# Fitting a helical minibinder to an anti-sigma factor antagonist

This site on an anti-sigma factor antagonist from Chloroflexota poses a problem of mixed chemistry. Nonpolar leucine and isoleucine side chains lie among positively charged arginines, small serines and exposed backbone. An 86-residue minibinder has to accommodate them all on one surface.

Binding was never measured: every structure and outcome here is a computed prediction.

Target sequence: MAESIVNIEVEDLKRVELVKVNGRIDSSNAAEFDNVLKEVVGRKHNVVLEMSGVDYISSAGLRAMIALLRECKKHKGNVRLANPSERVVEVLALAGLDSLFDVYDSEAAAVGSF

Starting binder: SPNLTPQDLKNLAKAQEKIRDDVEDVMEQYAKQGDPAEIVIAKLEAFRGMLLQYAKDEYPEVYDELKEFINKMIDKAIQEVKEAAQ

Predicted starting complex, target first:
Amino acid sequence: MAESIVNIEVEDLKRVELVKVNGRIDSSNAAEFDNVLKEVVGRKHNVVLEMSGVDYISSAGLRAMIALLRECKKHKGNVRLANPSERVVEVLALAGLDSLFDVYDSEAAAVGSF
Amino acid sequence: SPNLTPQDLKNLAKAQEKIRDDVEDVMEQYAKQGDPAEIVIAKLEAFRGMLLQYAKDEYPEVYDELKEFINKMIDKAIQEVKEAAQ
Repeated sequence: MAESIVNIEVEDLKRVELVKVNGRIDSSNAAEFDNVLKEVVGRKHNVVLEMSGVDYISSAGLRAMIALLRECKKHKGNVRLANPSERVVEVLALAGLDSLFDVYDSEAAAVGSF
Repeated sequence: SPNLTPQDLKNLAKAQEKIRDDVEDVMEQYAKQGDPAEIVIAKLEAFRGMLLQYAKDEYPEVYDELKEFINKMIDKAIQEVKEAAQ
């Protein structure tokens, strides 16, 4: 059987939660992804999603990102994307979501934006 | 579907609540961007597509009901954008 093909690492920095995601976010693991993001936003409301290792993201994964953004914005925070692939950016655009997320070409730049 | 189980009805209600929240969220964000109405409407049409795919993938047993709900929510949002532009 295919193992879960997503690895999620969280670093709790001083002002920011840094979430590094690697692999595929699909229907089989979107709930896991969502649960991690819910825990993260429970600690801080400035979140960086480091996505250089994300190959694919399903509609369920996109919905999890919307939910994260909602919770962050509700508490005057935000969500920044670091290093999303061209494919991930295209998927966001096709869903009408690309303008909702500021994109950075490095993890350091995204973290520093806060 | 005329043969929805109690679990189907519970799943339907849960999905509708999530979808309503999603539509409200993106409407708030789109409003802050200051785009012309026609651009906001195009984004809402794209978002409709994403929600329909989400409903199909995650709630196939109540997809017909969710499709109707999603279309209603997005159509209402589009109408609100049009009215605000007047």

Each mutant is made from the best design so far and compared with it. Substituted residues belong to the binder, and their contact partners to the target.

## Phe47 to Met

Phe47, on the binder's second helix, rests against the target's Ile66 and Leu97. Does methionine improve predicted binding?

Result: No, it makes predicted binding much worse. No reliable pose emerges, which suggests that a flexible chain cannot replace the broad, rigid ring on this nonpolar patch.

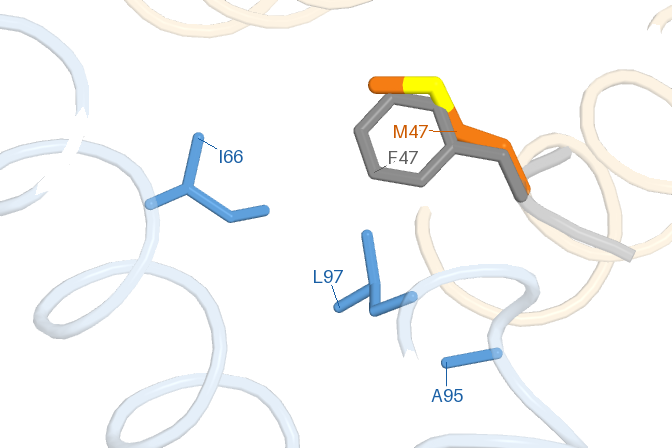
Phe47 to Met overlaid on the earlier pose, with the old side chain gray, the new one orange, and target Ile66, Ala95 and Leu97 blue. Each close-up shows one of several predicted models, with close polar atoms joined by dashes; the description keeps to bonds found in a majority of the models.

## Lys43 to Tyr

Lys43, on helix 2, hydrogen-bonds to target Ser99. Is the tyrosine mutant predicted to bind more strongly?

Result: No, it appears far weaker in the prediction, and its placement is uncertain. A stiff ring may be unable to reach Ser99 as the slender lysine does.

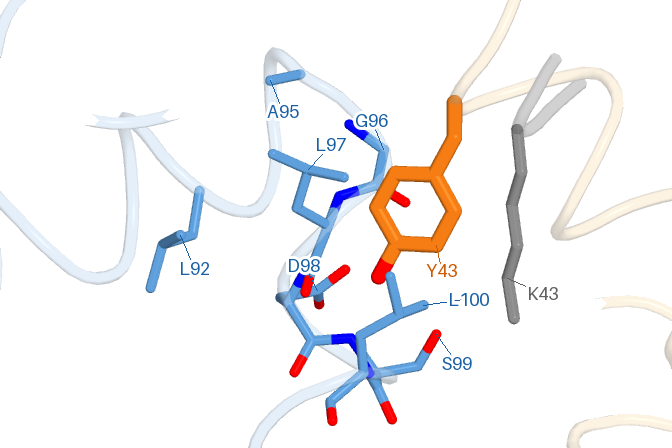
Lys43 to Tyr overlaid on the earlier pose, near target Gly96, Ser99 and Leu100.

## Ala46 to Leu

Ala46, on helix 2, touches target Ala95. Does predicted binding drop with leucine?

Result: Yes, it drops steeply, leaving no dependable model of the complex. In this version of the binder, the larger side chain may be hard to fit against the target's Ala95.

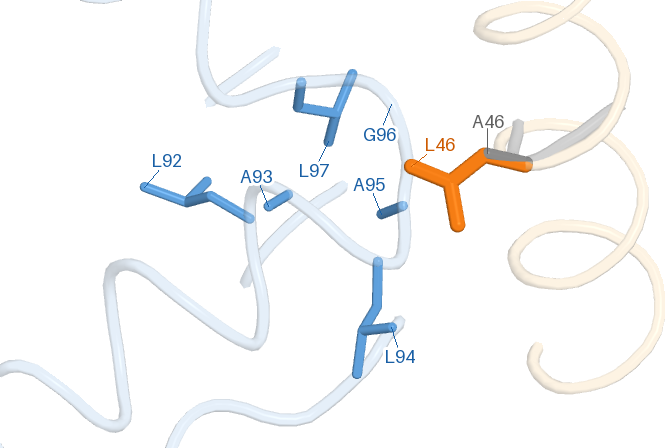
Ala46 to Leu overlaid on the earlier pose, near target Leu94, Ala95 and Gly96.

## Gln29 to Asp and Ala46 to Ile

Gln29, on helix 1, lies against target Leu100, while Ala46 meets Ala95. Is predicted binding lost with this pair?

Result: Yes, it declines sharply, and the binder cannot be placed with confidence. Either a charge beside Leu100 or branching beside Ala95 could be responsible.

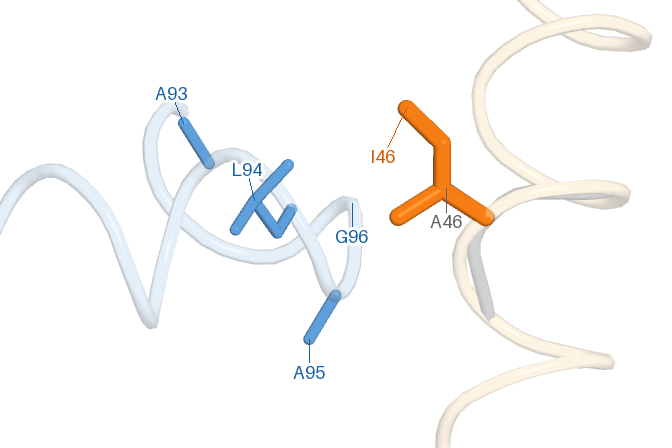
Ala46 to Ile overlaid on the earlier pose, near target Leu94, Ala95 and Gly96.

## Lys18 to Ile

Lys18, on helix 1, leans on target Arg63, bringing two positive charges together. How does isoleucine compare?

Result: It is predicted to outperform the starting design by a wide margin and is carried forward. Ile18 still touches Arg63, and binder Gln53 gains contact with target Ser59. Isoleucine plausibly offers nonpolar packing against arginine while easing repulsion, though charge may not be the whole explanation.

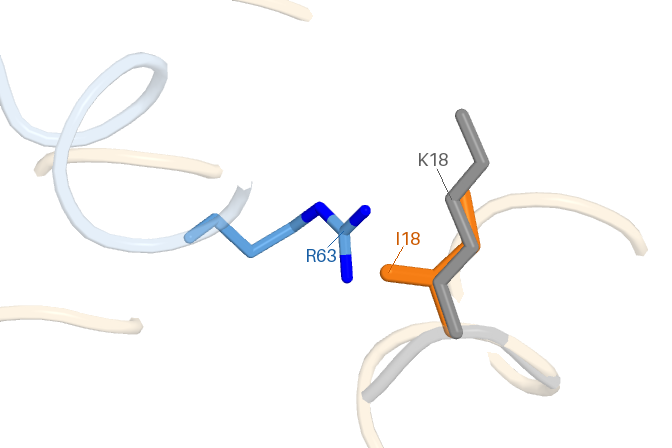
Lys18 to Ile beside target Arg63.

## Asp21 to Leu and Ala46 to Gly

Asp21, on helix 1, now forms a salt bridge with target Arg70, and Ala46 touches Ala95. Do these substitutions improve predicted binding?

Result: Yes, they improve it, and both are kept. Leu21 only grazes Arg70, Gly46 brushes Leu94, Ala95 and Gly96, and binder Lys43 gains contact with target Gly96. Losing a methyl group may let helix 2 settle closer, but neither substitution can be credited alone.

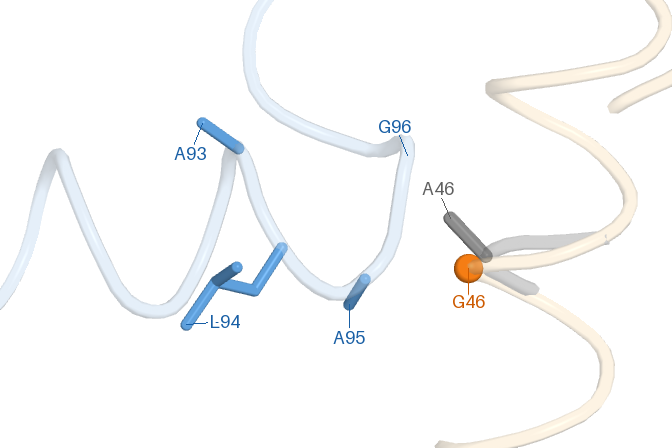
Ala46 to Gly beside target Ala93, Leu94, Ala95 and Gly96.

## Leu21 to Tyr and Tyr54 to Gln

Leu21 grazes target Arg70. Tyr54, on helix 2, covers Ser59, Ala60 and Arg63 and makes a backbone hydrogen bond to Ser59. Is this mutant predicted to bind more strongly?

Result: No, it is modelled as much weaker. Tyr21 finds no lasting partner, and Gln54 keeps Ala60 and Arg63 but loses Ser59. Binder Ile18 and Glu58 also lose their packing against Arg63 and Ala60, respectively. The ring at 54 may brace this region, although Tyr21 could share the blame.

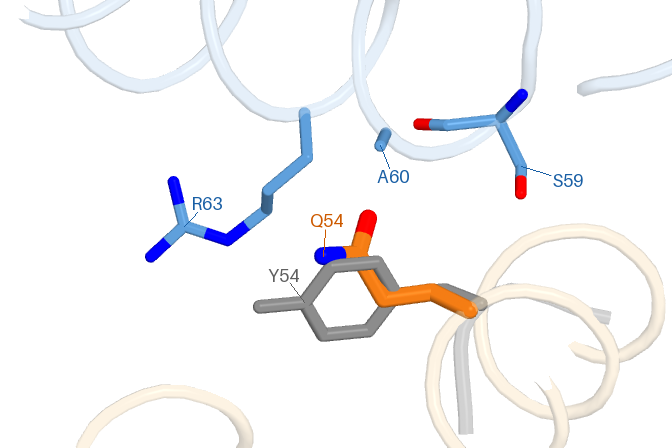
Tyr54 to Gln beside target Ser59, Ala60 and Arg63.

## Asp22 to Phe

Asp22, on helix 1, sits against target Arg63 and forms a salt bridge with it. Does predicted binding drop with phenylalanine?

Result: Yes, it drops heavily, and no trustworthy pose remains. The likely cost is the lost charge pair, perhaps compounded by the ring's bulk.

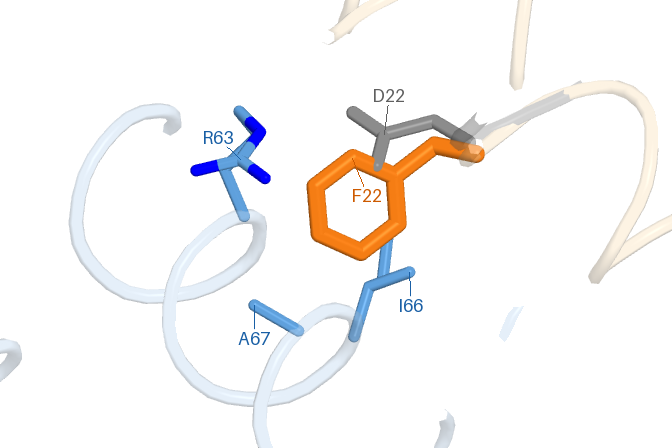
Asp22 to Phe overlaid on the earlier pose, near target Arg63, Ile66 and Ala67.

## Asp25 to Phe

Asp25, one turn further along helix 1, touches target Arg70 and forms a salt bridge with it. Is predicted binding lost with phenylalanine?

Result: No, it is gained, and Phe25 is retained. The ring contacts Ile66, Leu69, Arg70 and Lys73. Covering nonpolar side chains and the hydrocarbon stems of basic ones probably outweighs the salt bridge. The same exchange can thus have opposite effects one turn apart.

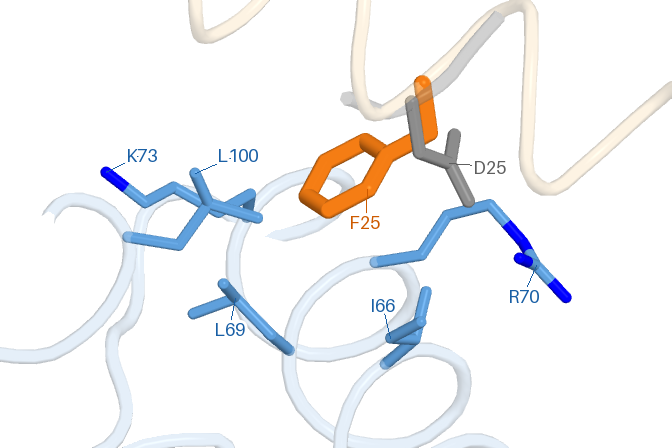
Asp25 to Phe beside target Ile66, Leu69, Arg70 and Lys73.

## Ile18 to Arg

Ile18 rests on target Arg63. How does arginine compare with the best design so far?

Result: It probably matches it in predicted binding, and Ile18 stays. Arg18 touches Arg63 despite the nearby positive charges of that residue and target Lys38. Binder Leu21 and Asp22 gain packing against Arg70 and Ile66, respectively, which may compensate. Like charge at position 18 therefore seems tolerable in this background.

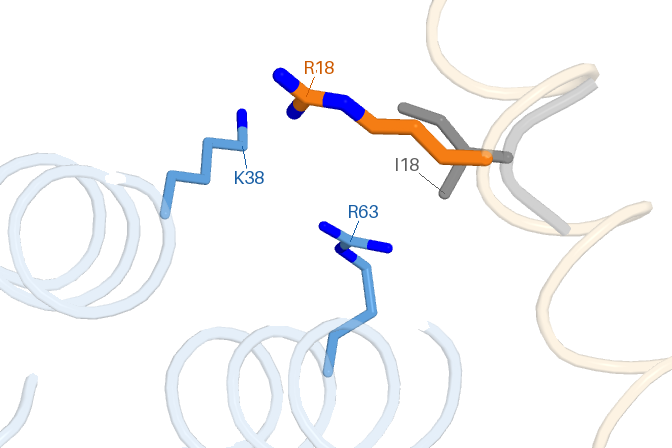
Ile18 to Arg beside target Lys38 and Arg63.

## Gln33 to His and Tyr54 to Phe

Gln33, on helix 1, hydrogen-bonds to the backbone and side chain of target Ser99. Tyr54 covers Ser59, Ala60 and Arg63. Does this pair improve predicted binding?

Result: No, it stays roughly where it was, and neither is kept. His33 touches Ser99 without the hydrogen bonds, while Phe54 retains the packing but not the backbone bond to Ser59. Surface coverage may matter more here than those bonds.

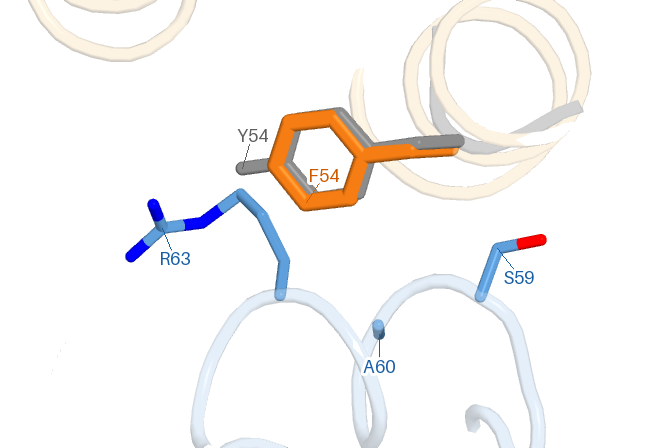
Tyr54 to Phe beside target Ser59, Ala60 and Arg63.

## Asp22 to Ala and Ala42 to Lys

Asp22 now forms salt bridges with target Arg63 and Arg70. Ala42, on helix 2, has no consistent target contact. Is this mutant predicted to bind more strongly?

Result: No, its computed binding is far weaker. The binder takes a different pose, with Ala22 against Leu94 and Lys42 still without a partner. Losing the salt bridges plausibly unseats helix 1, though the added lysine may contribute.

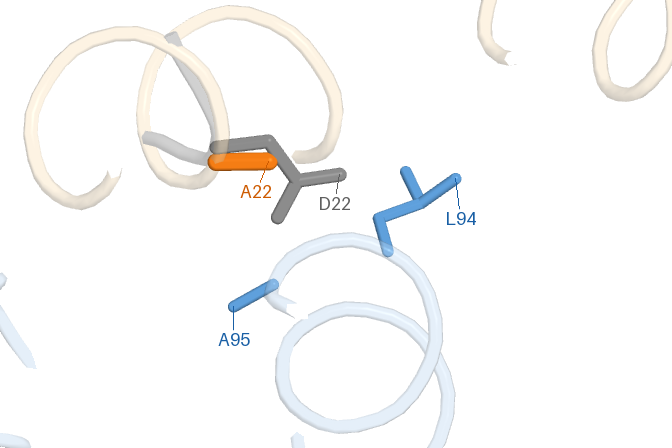
Asp22 to Ala near target Leu94 and Ala95, with the old binder overlaid on the new pose.

## Gln33 to Phe

Gln33 hydrogen-bonds to target Ser99. Does predicted binding drop with phenylalanine?

Result: No, it holds steady, and Gln33 remains. The ring lies against Ser99 and Leu100, apparently trading hydrogen bonds for packing of similar value.

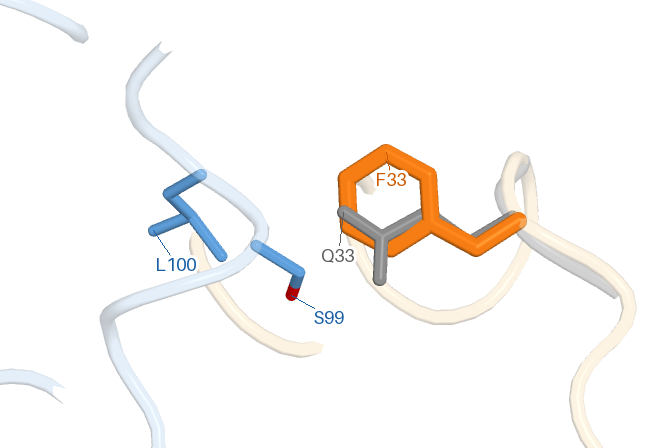
Gln33 to Phe beside target Ser99 and Leu100.

## Asp22 to Ile and Gly46 to Ala

Asp22 pairs with target Arg63 and Arg70, while Gly46 skims Leu94, Ala95 and Gly96. Is predicted binding lost with these substitutions?

Result: Yes, it declines severely, with no convincing pose. The two effects cannot be separated, but every mutant lacking Asp22 fares badly, which points toward the missing carboxylate.

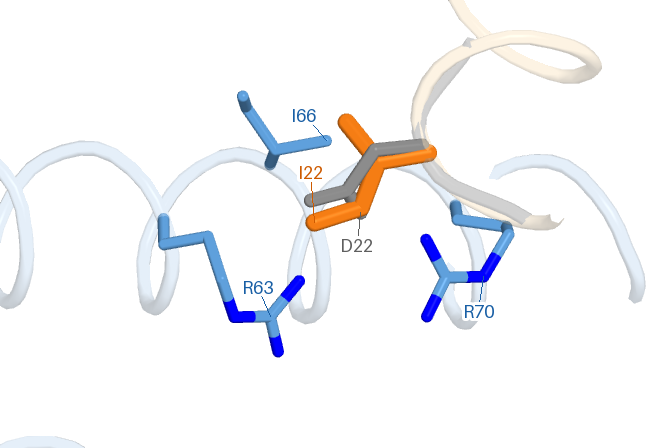
Asp22 to Ile overlaid on the earlier pose, near target Arg63, Ile66 and Arg70.

## Phe25 to Tyr and Tyr30 to Glu

Phe25 contacts target Ile66, Leu69, Arg70 and Lys73. Tyr30, on helix 1, touches Leu100 and hydrogen-bonds to the backbone of Gly96, a loop residue. How does this mutant compare?

Result: It is predicted to underperform the best design so far. Tyr25 keeps only Leu69 and Arg70, and Glu30 scarcely reaches Gly96, Ser99 and Leu100. Binder Gln33 and Tyr54 lose their hydrogen bonds to the target, although binder Met50 gains a backbone bond to Ser59 and contact with Ile66. Added polarity at either position may loosen the packing.

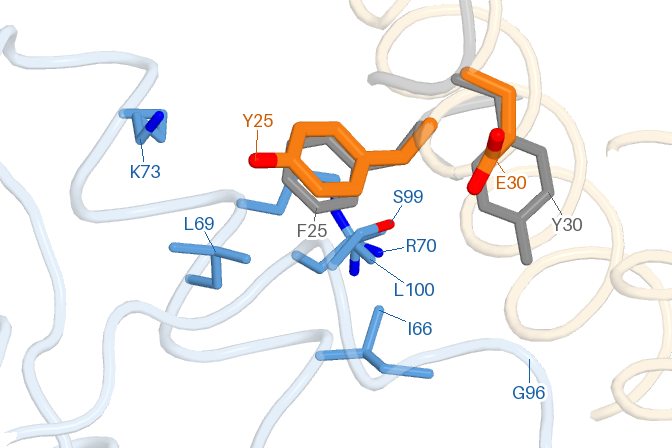
Phe25 to Tyr and Tyr30 to Glu near target Ile66, Leu69, Arg70, Gly96 and Leu100.

## Gln29 to Ser

Gln29 lies against target Leu100. Does serine improve predicted binding?

Result: No, it stays about level, and Gln29 is kept. Serine still touches Leu100, suggesting that this contact does not need a long side chain.

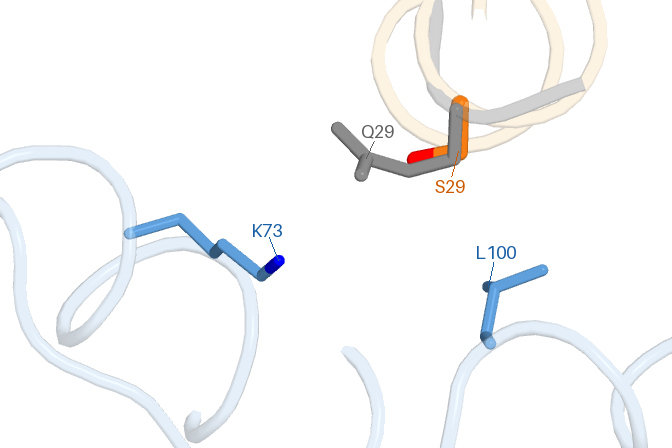
Gln29 to Ser beside target Lys73 and Leu100.

## Gly46 to Leu

Gly46 lightly touches target Leu94, Ala95 and Gly96. Is the leucine mutant predicted to bind more strongly?

Result: No, it appears comparable, so glycine stays. Leu46 makes fuller contact with those residues, while binder Lys43 loses its contact with Gly96, perhaps an even trade. Leucine here is very costly in the starting design, so tolerance for bulk seems to depend on the rest of the interface.

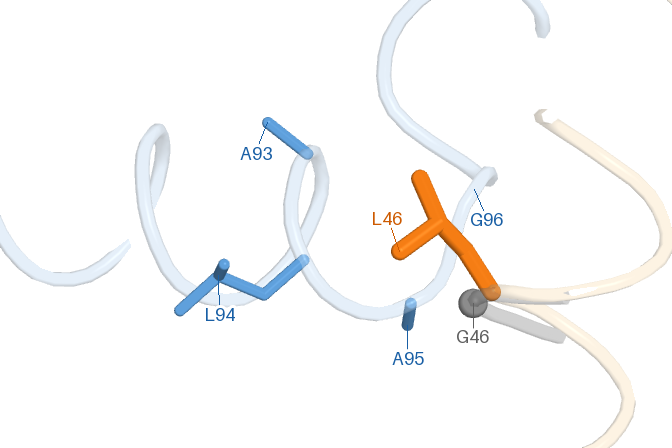
Gly46 to Leu beside target Leu94, Ala95 and Gly96.

## Asp57 to Pro

Asp57, on helix 2, makes glancing contact with target Ser27 and Ser59. Does predicted binding drop with proline?

Result: No, it holds steady, and Asp57 remains. Pro57 has no stable partner. Binder Gln53 swaps packing for a hydrogen bond to Ser59, binder Tyr54 loses its bond to that serine, and binder Glu58 leaves Ala60. Proline often disrupts helices, and these contacts do not clearly explain its tolerance.

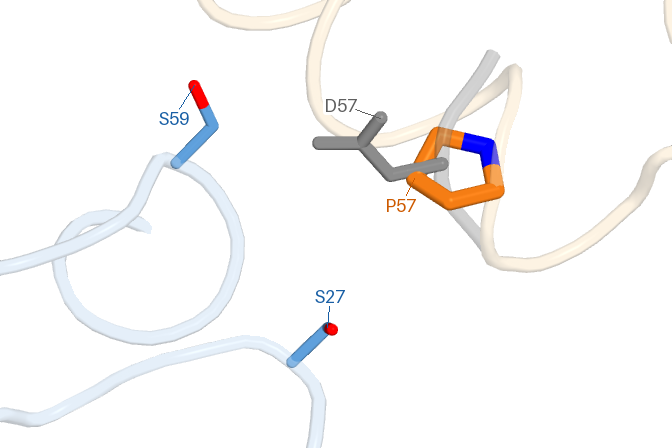
Asp57 to Pro beside target Ser27 and Ser59.

## What this target wants from a binder

The best design overall carries Lys18 to Ile, Asp21 to Leu, Asp25 to Phe and Ala46 to Gly. Its interface is confidently modelled, and its predicted binding is far better than the starting design's.

Final binder: SPNLTPQDLKNLAKAQEIIRLDVEFVMEQYAKQGDPAEIVIAKLEGFRGMLLQYAKDEYPEVYDELKEFINKMIDKAIQEVKEAAQ

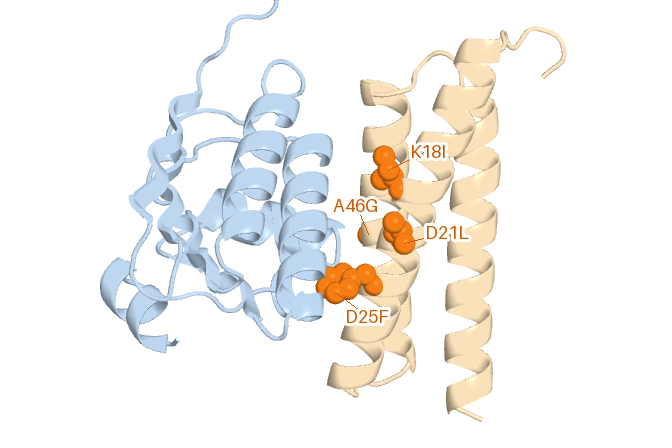
The final complex, with the target pale blue, the binder pale orange, and side chains that differ from the start as orange spheres.

On the binder's first helix, the predictions favor aspartate at 22 to pair with target Arg63 and Arg70. Flanking it, they prefer isoleucine to lysine at 18, and phenylalanine at 25 to cover target Ile66 and Leu69. Leu21 and Tyr30 belong to the favored combination, though neither is tested alone.

On the second helix, they favor Phe47 against target Ile66 and Leu97, Lys43 reaching target Ser99, and probably an aromatic ring at 54. A small residue is the safer choice at 46, where leucine is tolerated only in the improved background. Binder positions 29, 33 and 57 allow some variation.

The predictions argue against removing the binder's charge at 22, replacing its ring at 47 with methionine or putting tyrosine at 43. More tentatively, they also discourage acidic side chains beside the target's Leu100.